# Antibody Fv variants against ComFB

The target was late competence development protein ComFB, possibly a single domain of it: MVTLKNYMEEVVFNLIDSVLNDIDMCKCELCIKDIAALALNSLPPKYIVSEKGELYSKVNSLRSQFEVDVISAITKAAVLVKKTPRHK

The starting Fv, numbered sequentially along its heavy (H:) and light (L:) chains, was: VH: QVQLQETGGGLVQPGGSMKISCVTSGFTSSITITSWVRQSPGKGLEWVAEIRSIGKIDTTYYAPSVKGRFTVSRDDSQNMVYLQMNNLRAEDTGIYYCAQFDFLQGDELYWGQGTTVTVSS VL: DIVLTQTPLTLPVSPGQRATISCRASQSLDYFGTNNLNWYQQKPGQPPKLLVHAASKLASGVPARFSGSGSGTDFTLTIHPVEPEDFATYYCQQLVEYPLTFGGGTKLEIK

Co-folded model of the target and the binder:
């Protein structure tokens, strides 16, 4: 199956759990999605047409600085969500 | 403020071993990338090795010139990153800098002042 | 390994003039629209200092007289006007694939 996907979504969701493992904050579904949304909105979208397995292979071969930029976006988003979570 | 300091350099014979350290003083986190960069007269800057510490998982990378001989590691409890250098050669001589990026302390790259490693008979 | 070739090796300039330093990569440094090249300044007896990242983005605290440009394989660091404190050695570094290689350096000298 050929799909149109924003590659940045795959990259963010593949890294978000690892990044948040180092941060003491709420990790409920709403907080995770708020972090992902903030990170994605700060990153340029990378729309590609790909087969499902091919996309995961590209994520696993991330280059040094690109991965740093994504981790930085997730970390900044997590700090913001930690200060002002949208749940009680 | 964050400061990095390399320690452990000195004189060593070819084929010998040496361990150098990068000590962080001030505030730091466990989400970091620490790199070793060396510089010798006539060669300029050379990236040597790197340790990425994300999610309590360390991932290491090495230049081909040192792979199999050098090992980078860290001790989170002491804010230290180590470079174990084995089977040293004359071409390993130089000033060794550590550089660190801390994802939680802002977007700055911090450098130490360097420590000199001399491999000579 | 990606080879970075810097030109010139030595660049004599007078204060107030424009300095232009080139870095050419053996393969493209573009990865998903980002050109993964840093520029560093190094003065004798000091560690390198980051000036530019992602080819064109100035690091915090770096004066606006520094600018980076270029894409793909050809990159430029421009200093205009050159100030007395800018006489130093400048290095490019690629961050697209390991090993994260540096260029050979360009020494900016007073003319």
């Amino acid at each position: 199956m050929v799909t149109l996907k924003n590659y940045m979504e795959e990259v963010v969701f593949n890294l978000i759990d690892s990044v948040l493992n180092d941060i003491d904050m709420c990790k409920c579904e709403l907080c995770i999605k708020d972090i992902a949304a903030l990170a994605l909105n700060s990153l340029p979208p990378k729309y590609i047409v790909s087969e499902k397995g091919e996309l995961y292979s590209k994520v696993n071969s991330l280059r040094s600085q690109f991965e740093v930029d994504v981790i930085s976006a997730i970390t900044k988003a997590a700090v913001l969500v930690k200060k002002t979570p949208r749940h009680k | 403020q964050v400061q990095l300091q390399e320690t452990g350099g000195g004189l060593v014979q070819p084929g010998g071993s040496m361990k150098i350290s990068c000590v962080t003083s001030g505030f730091t986190s466990s989400i970091t990338i620490t790199s070793w960069v060396r510089q010798s007269p006539g060669k300029g800057l050379e990236w040597v090795a790197e340790i990425r510490s994300i999610g309590k998982i360390d991932t290491t990378y090495y230049a081909p010139s040192v792979k199999g001989r050098f090992t980078v590691s860290r001790d989170d409890s002491q804010n230290m990153v180590y470079l174990q250098m084995n089977n040293l050669r004359a071409e390993d001589t130089g000033i060794y800098y550590c550089a660190q990026f801390d994802f939680l302390q802002g977007d700055e790259l911090y450098w130490g002042q360097g420590t000199t490693v001399t491999v000579s008979s | 390994d990606i080879v970075l070739t810097q030109t010139p090796l030595t660049l004599p300039v007078s204060p107030g003039q424009r300095a232009t330093i080139s870095c050419r990569a053996s393969q493209s440094l573009d990865y998903f629209g980002t050109n993964n090249l840093n520029w560093y300044q190094q003065k004798p007896g000091q560690p390198p200092k980051l000036l530019v990242h992602a080819a064109s983005k100035l690091a915090s605290g770096v004066p606006a007289r520094f600018s980076g440009s270029g894409s793909g394989t050809d990159f430029t660091l421009t200093i205009h006007p050159v100030e007395p404190e800018d006489f130093a050695t400048y290095y490019c570094q690629q961050l697209v694939e390991y090993p994260l290689t540096f260029g050979g350096g360009t020494k900016l000298e007073i003319k």

All structures and outcomes here are computational predictions, not laboratory measurements.

## H:R52M

H:Arg52, in CDR-H2, formed a salt bridge with target Glu67 and hydrogen-bonded to the side chain and backbone of target Ser64. With methionine there, the binder was predicted to fall far short of the starting design, the first reference. No reliable pose emerged, but methionine's neutral thioether could presumably replace neither the charge nor the hydrogen-bond donors.

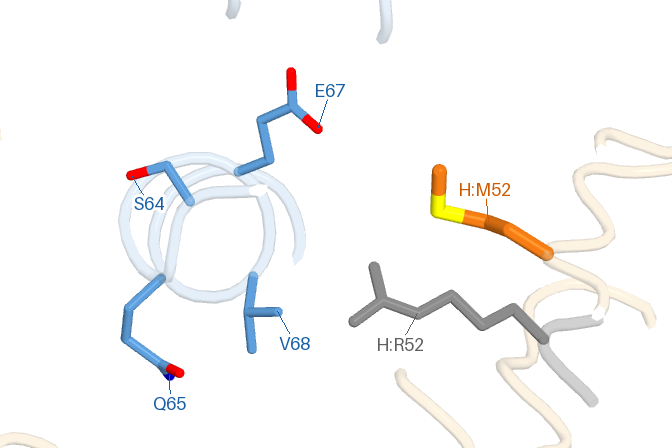
H:R52M near target Ser64, Gln65, Glu67 and Val68, with the old side chain gray, the new one orange and target residues blue. In every panel, a dashed line is a polar contact in that particular model; the text counts only contacts that most of the models share.

## H:F103H

H:Phe103, in CDR-H3, lay against Val68, Ile71, Ser72 and Thr75 on a target helix. Once it became histidine, the predicted interaction was undermined. The complex could not be modelled with confidence, though a smaller, polar ring plausibly suited this largely nonpolar patch less well.

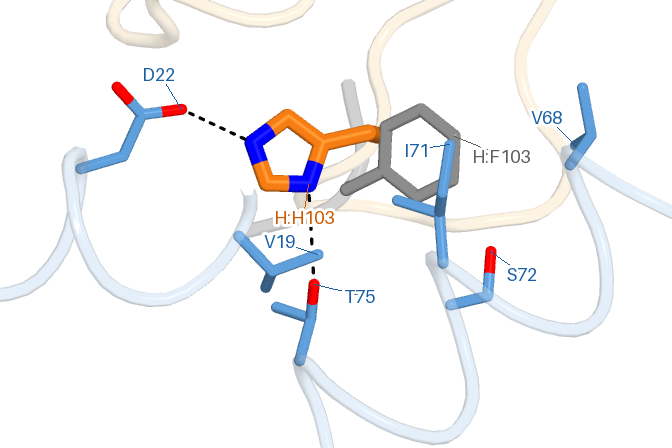
H:F103H with target Val19, Asp22, Val68, Ile71, Ser72 and Thr75.

## L:Y98F

L:Tyr98, in CDR-L3, rested against target Ser64. With phenylalanine, predicted binding rose, and this variant became the reference. The ring still met Ser64, while L:Tyr31 gained a hydrogen bond to the backbone of target Ser61 and H:Arg52 lost its packing against Ser64. The tyrosine hydroxyl had no target partner, so removing it may have avoided the cost of burying a polar group.

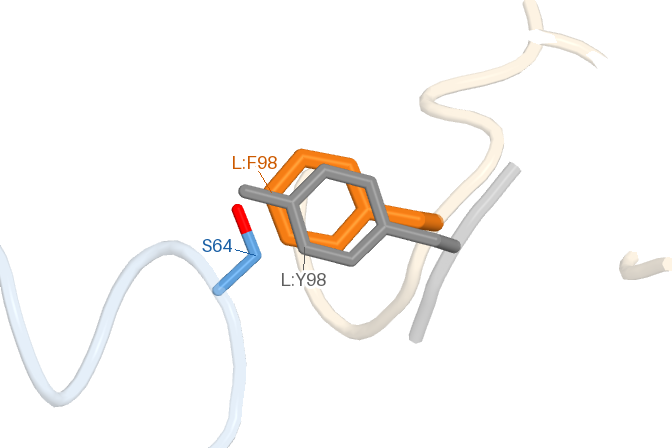
L:Y98F beside target Ser64.

## H:S30D

In the reference, H:Ser30 of CDR-H1 hydrogen-bonded to target Asp22. The aspartate variant was predicted to perform like the reference and was not kept. H:Asp30 only grazed Asp22, and the bond from L:Tyr31 to target Ser61 disappeared. The serine's hydrogen bond apparently contributed little.

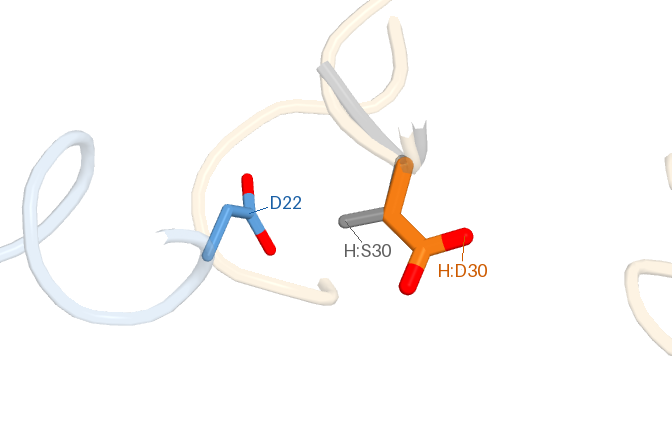
H:S30D beside target Asp22.

## H:F103L

H:Phe103 covered target Val68, Ile71 and Ser72 in the reference. Replacing it with leucine weakened the modelled interaction. Leucine kept Val68 and Ile71 and made a backbone hydrogen bond to target Thr75, but lost Ser72. Hydrophobicity alone seemed insufficient, with the broad phenyl ring probably covering the helix better.

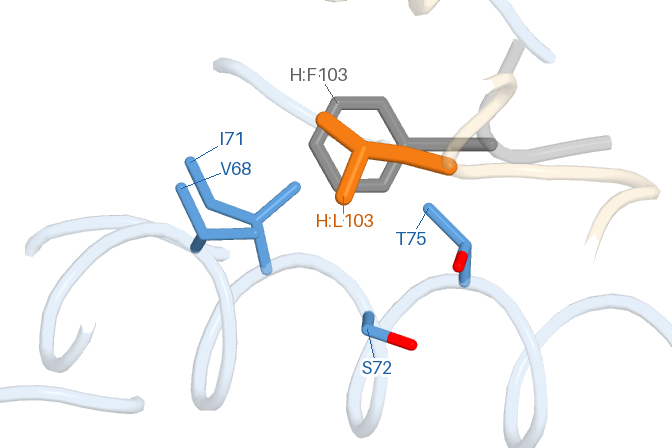
H:F103L with target Val68, Ile71, Ser72 and Thr75.

## L:L95T

L:Leu95, in CDR-L3, leaned on target Gln65 and shared a backbone-to-backbone hydrogen bond with it. Threonine raised predicted binding, and the new reference carried L:Y98F+L:L95T. The backbone bond survived without the side-chain packing. H:Ser30 gained packing against target Asp22, while L:Tyr31 and L:Val96 lost contacts with target Ser61 and Arg63, respectively. A smaller, polar residue may have suited the neighbouring glutamine, although the contacts did not clearly explain the gain.

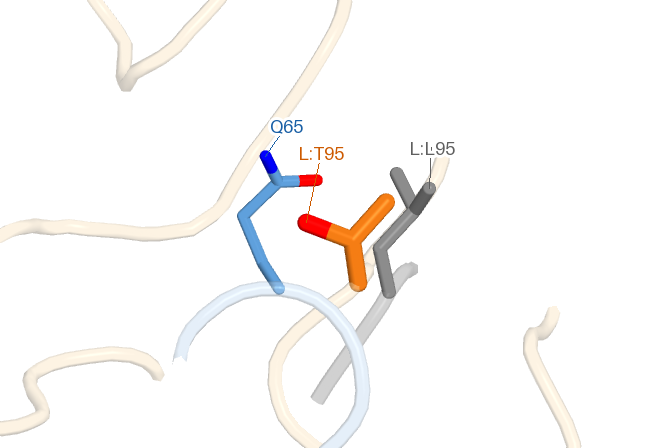
L:L95T beside target Gln65.

## H:D107R

H:Asp107, in CDR-H3, formed a salt bridge with target Lys76. With the charge reversed by arginine, the binder was predicted to underperform the reference. H:Arg107 paired with target Asp69 instead, and surrounding contacts shifted: H:Ile31 and H:Leu104 both left target Ile23. A long, positive side chain near Lys76 may have unsettled the pose more than the new bridge could repay.

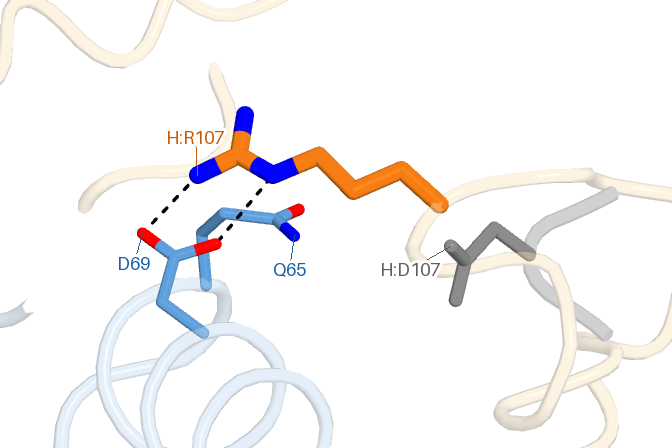
H:D107R with target Gln65 and Asp69, the old binder superimposed on the new pose.

## L:Y31E

L:Tyr31, in CDR-L1, lay against target Arg63 and Phe66. Once glutamate replaced it, the computed interaction was weaker. L:Glu31 stayed against Arg63 and formed a salt bridge with it, and hydrogen bonds appeared elsewhere, but the Phe66 contact was lost. Aromatic packing was probably worth more here than an added charge pair.

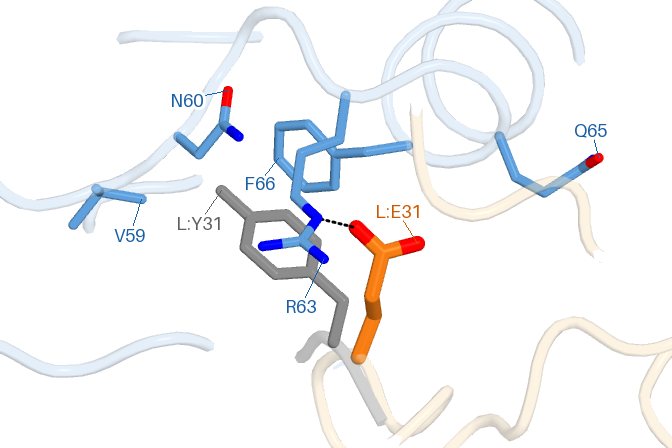
L:Y31E with target Val59, Asn60, Arg63, Gln65 and Phe66.

## H:I54V

H:Ile54, in CDR-H2, touched target Ser18, Val19 and Ile71. With valine, predicted binding held steady, and isoleucine was retained. The shorter side chain kept Ser18 and Val19 but no longer reached Ile71, while L:Phe98 gained a backbone hydrogen bond to target Leu62. The extra reach was apparently dispensable, or its loss was offset.

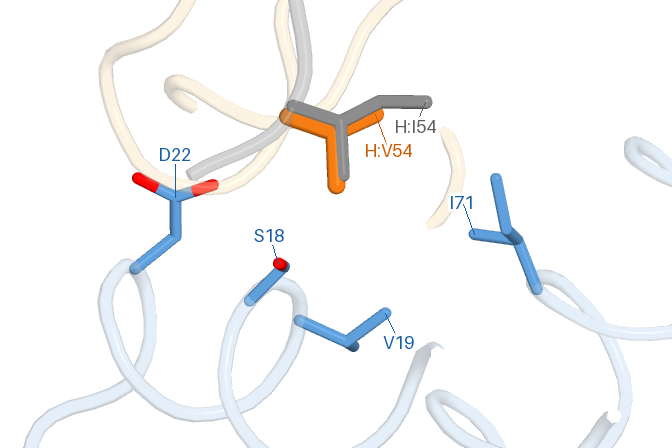
H:I54V with target Ser18, Val19, Asp22 and Ile71.

## H:D107N

This mutation removed the charge with which H:Asp107 bridged to target Lys76. The variant was predicted to match the reference and was not adopted. Asparagine hydrogen-bonded to target Ser72 instead. Taken with the arginine result, this suggested that the bridge was optional provided the residue stayed small and polar.

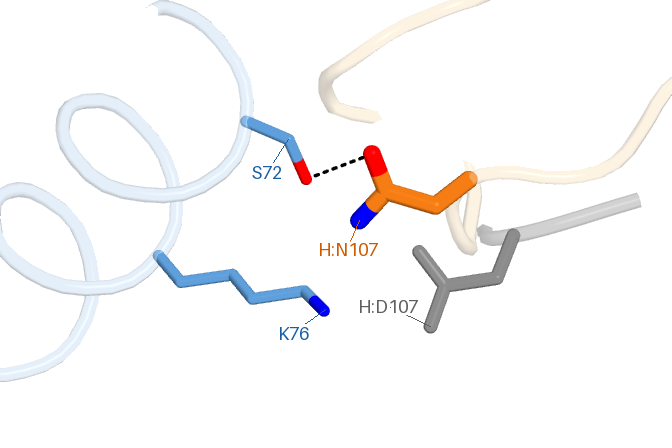
H:D107N with target Ser72 and Lys76.

## H:R52Y

H:Arg52 engaged both Ser64 and Glu67 of the target. Once tyrosine took its place, the predicted interaction was severely undermined. H:Tyr52 hydrogen-bonded to Ser64, but the salt bridge and the bond to the serine's backbone were gone. A neutral hydroxyl seemed to reproduce too little of arginine's network.

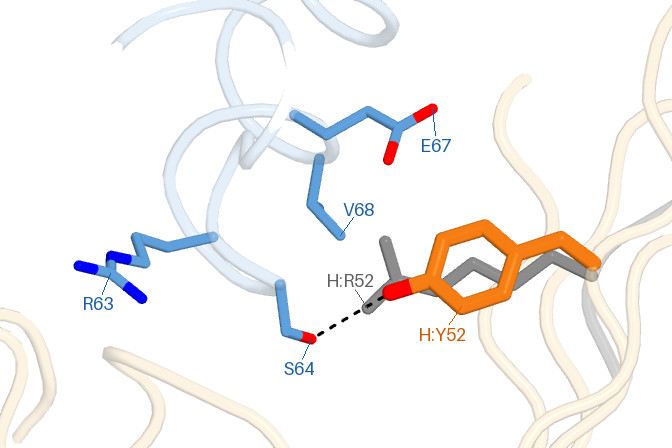
H:R52Y with target Arg63, Ser64, Glu67 and Val68.

## H:R52K

Lysine preserved the positive charge of H:Arg52, the partner of target Glu67 and Ser64. Binding dropped sharply in the model. H:Lys52 kept the Glu67 salt bridge but lost all contact with Ser64. Charge alone therefore appeared inadequate, probably because arginine's flat guanidinium group could donate hydrogen bonds to both residues at once.

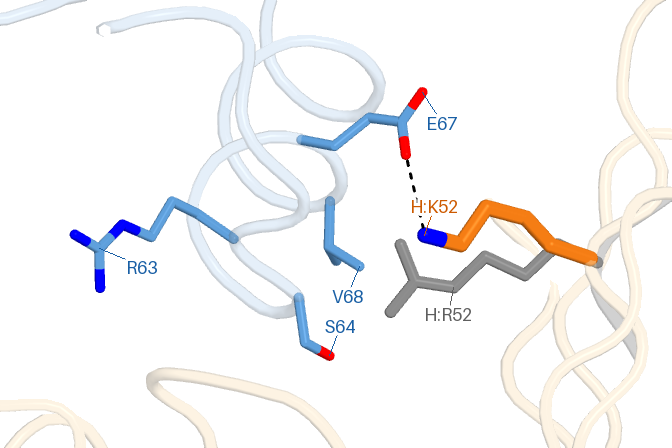
H:R52K with target Arg63, Ser64, Glu67 and Val68.

## L:F98E

L:Phe98 sat against target Ser64. The glutamate variant was predicted to perform far below the reference. L:Glu98 still touched Ser64 and even added a hydrogen bond to it. With phenylalanine ahead of tyrosine and glutamate well behind, the position seemed to favor a nonpolar ring, perhaps because a partly buried carboxylate cost more than its hydrogen bond returned.

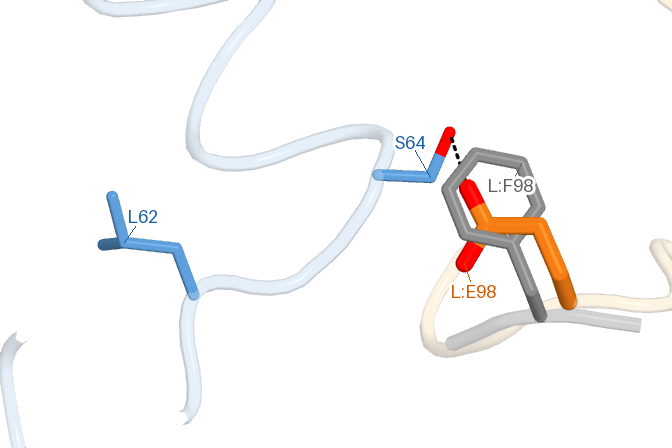
L:F98E with target Leu62 and Ser64.

## H:R52T

Here a short, polar threonine replaced H:Arg52, which spanned target Ser64 and Glu67. The modelled interaction was greatly weakened. H:Thr52 made no lasting target contact, and among other shifts H:Phe103 lost target Thr75. Threonine was probably too short to reach either of arginine's partners.

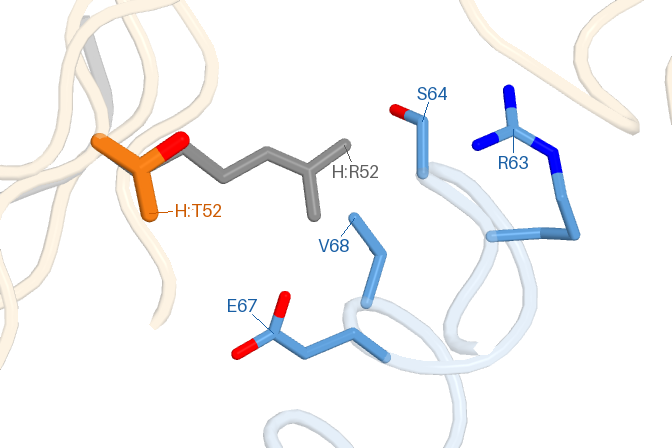
H:R52T with target Arg63, Ser64, Glu67 and Val68.

## H:I31L

H:Ile31, in CDR-H1, touched target Asp22 and Ile23. With leucine, predicted binding rose, and the mutation joined the reference. H:Leu31 kept only Asp22, but hydrogen bonds formed nearby, from H:Ser30 to target Asp22, H:Gly55 to the backbone of target Ser18, and H:Lys56 to the backbone of target Asn21. Leucine's different branching may have let the neighbouring loops settle more closely.

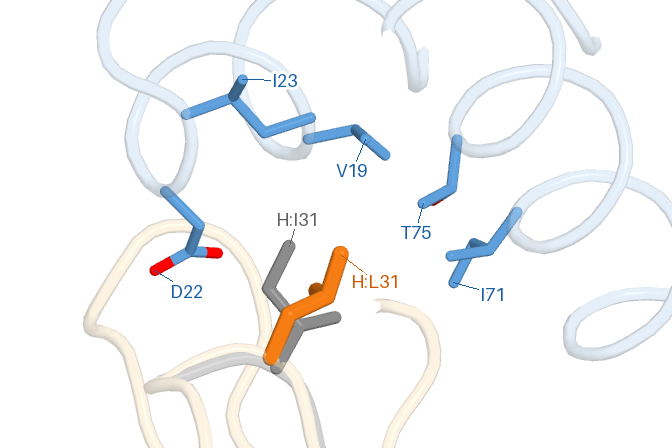
H:I31L with target Val19, Asp22, Ile23, Ile71 and Thr75.

## H:F103H on the updated reference

H:Phe103 lay across target Val68, Ile71, Ser72 and Thr75 in this background. The histidine variant was predicted to underperform the reference by a wide margin. H:His103 kept the polar Ser72 and Thr75 but lost the nonpolar Val68 and Ile71, and H:Gly55 lost its bonds to target Ser18 and Asp22. Alongside the leucine result, this suggested a need for both breadth and hydrophobicity.

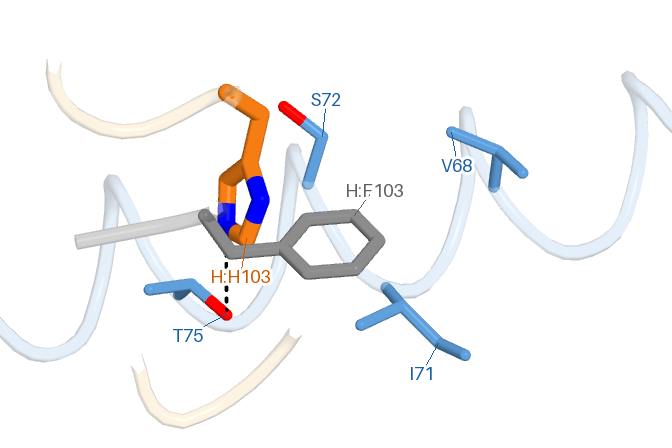
H:F103H with target Val68, Ile71, Ser72 and Thr75.

## The resulting design

The best design carried H:I31L+L:L95T+L:Y98F. It was predicted to bind far better than the starting Fv, with a confidently modelled interface.

Its sequence was: VH: QVQLQETGGGLVQPGGSMKISCVTSGFTSSLTITSWVRQSPGKGLEWVAEIRSIGKIDTTYYAPSVKGRFTVSRDDSQNMVYLQMNNLRAEDTGIYYCAQFDFLQGDELYWGQGTTVTVSS VL: DIVLTQTPLTLPVSPGQRATISCRASQSLDYFGTNNLNWYQQKPGQPPKLLVHAASKLASGVPARFSGSGSGTDFTLTIHPVEPEDFATYYCQQTVEFPLTFGGGTKLEIK

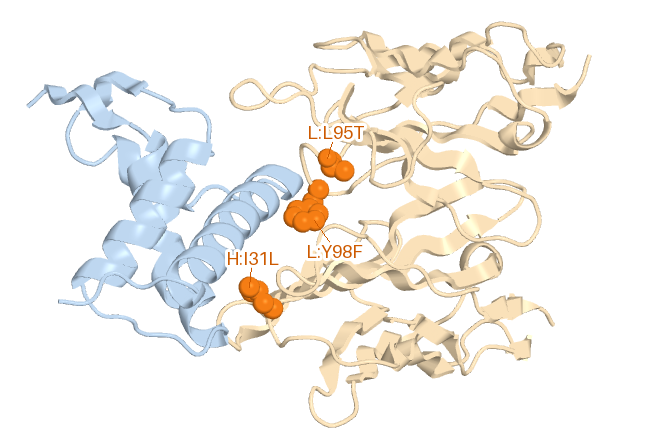
The final complex, with the target pale blue, the binder pale orange and the side chains that differ from the start as orange spheres.

## What ComFB wants from a binder

The predictions favored, above all, arginine at H:52 to engage target Ser64 and Glu67 together, since methionine, tyrosine, lysine and threonine all fared far worse. They also favored aromatic rings at three positions: phenylalanine at H:103 across target Val68, Ile71, Ser72 and Thr75, tyrosine at L:31 against target Arg63 and Phe66, and phenylalanine at L:98 beside target Ser64.

The modelled gains came from modest changes: dropping the hydroxyl at L:98, placing a smaller threonine at L:95 beside target Gln65, and using leucine at H:31 beside target Asp22. Aspartate at H:30, valine at H:54 and asparagine at H:107 were tolerated without benefit.

The predictions argued against histidine or leucine at H:103, arginine at H:107, and glutamate at L:31 or L:98. At the last two positions, a new salt bridge or hydrogen bond did not make up for the loss of an aromatic ring.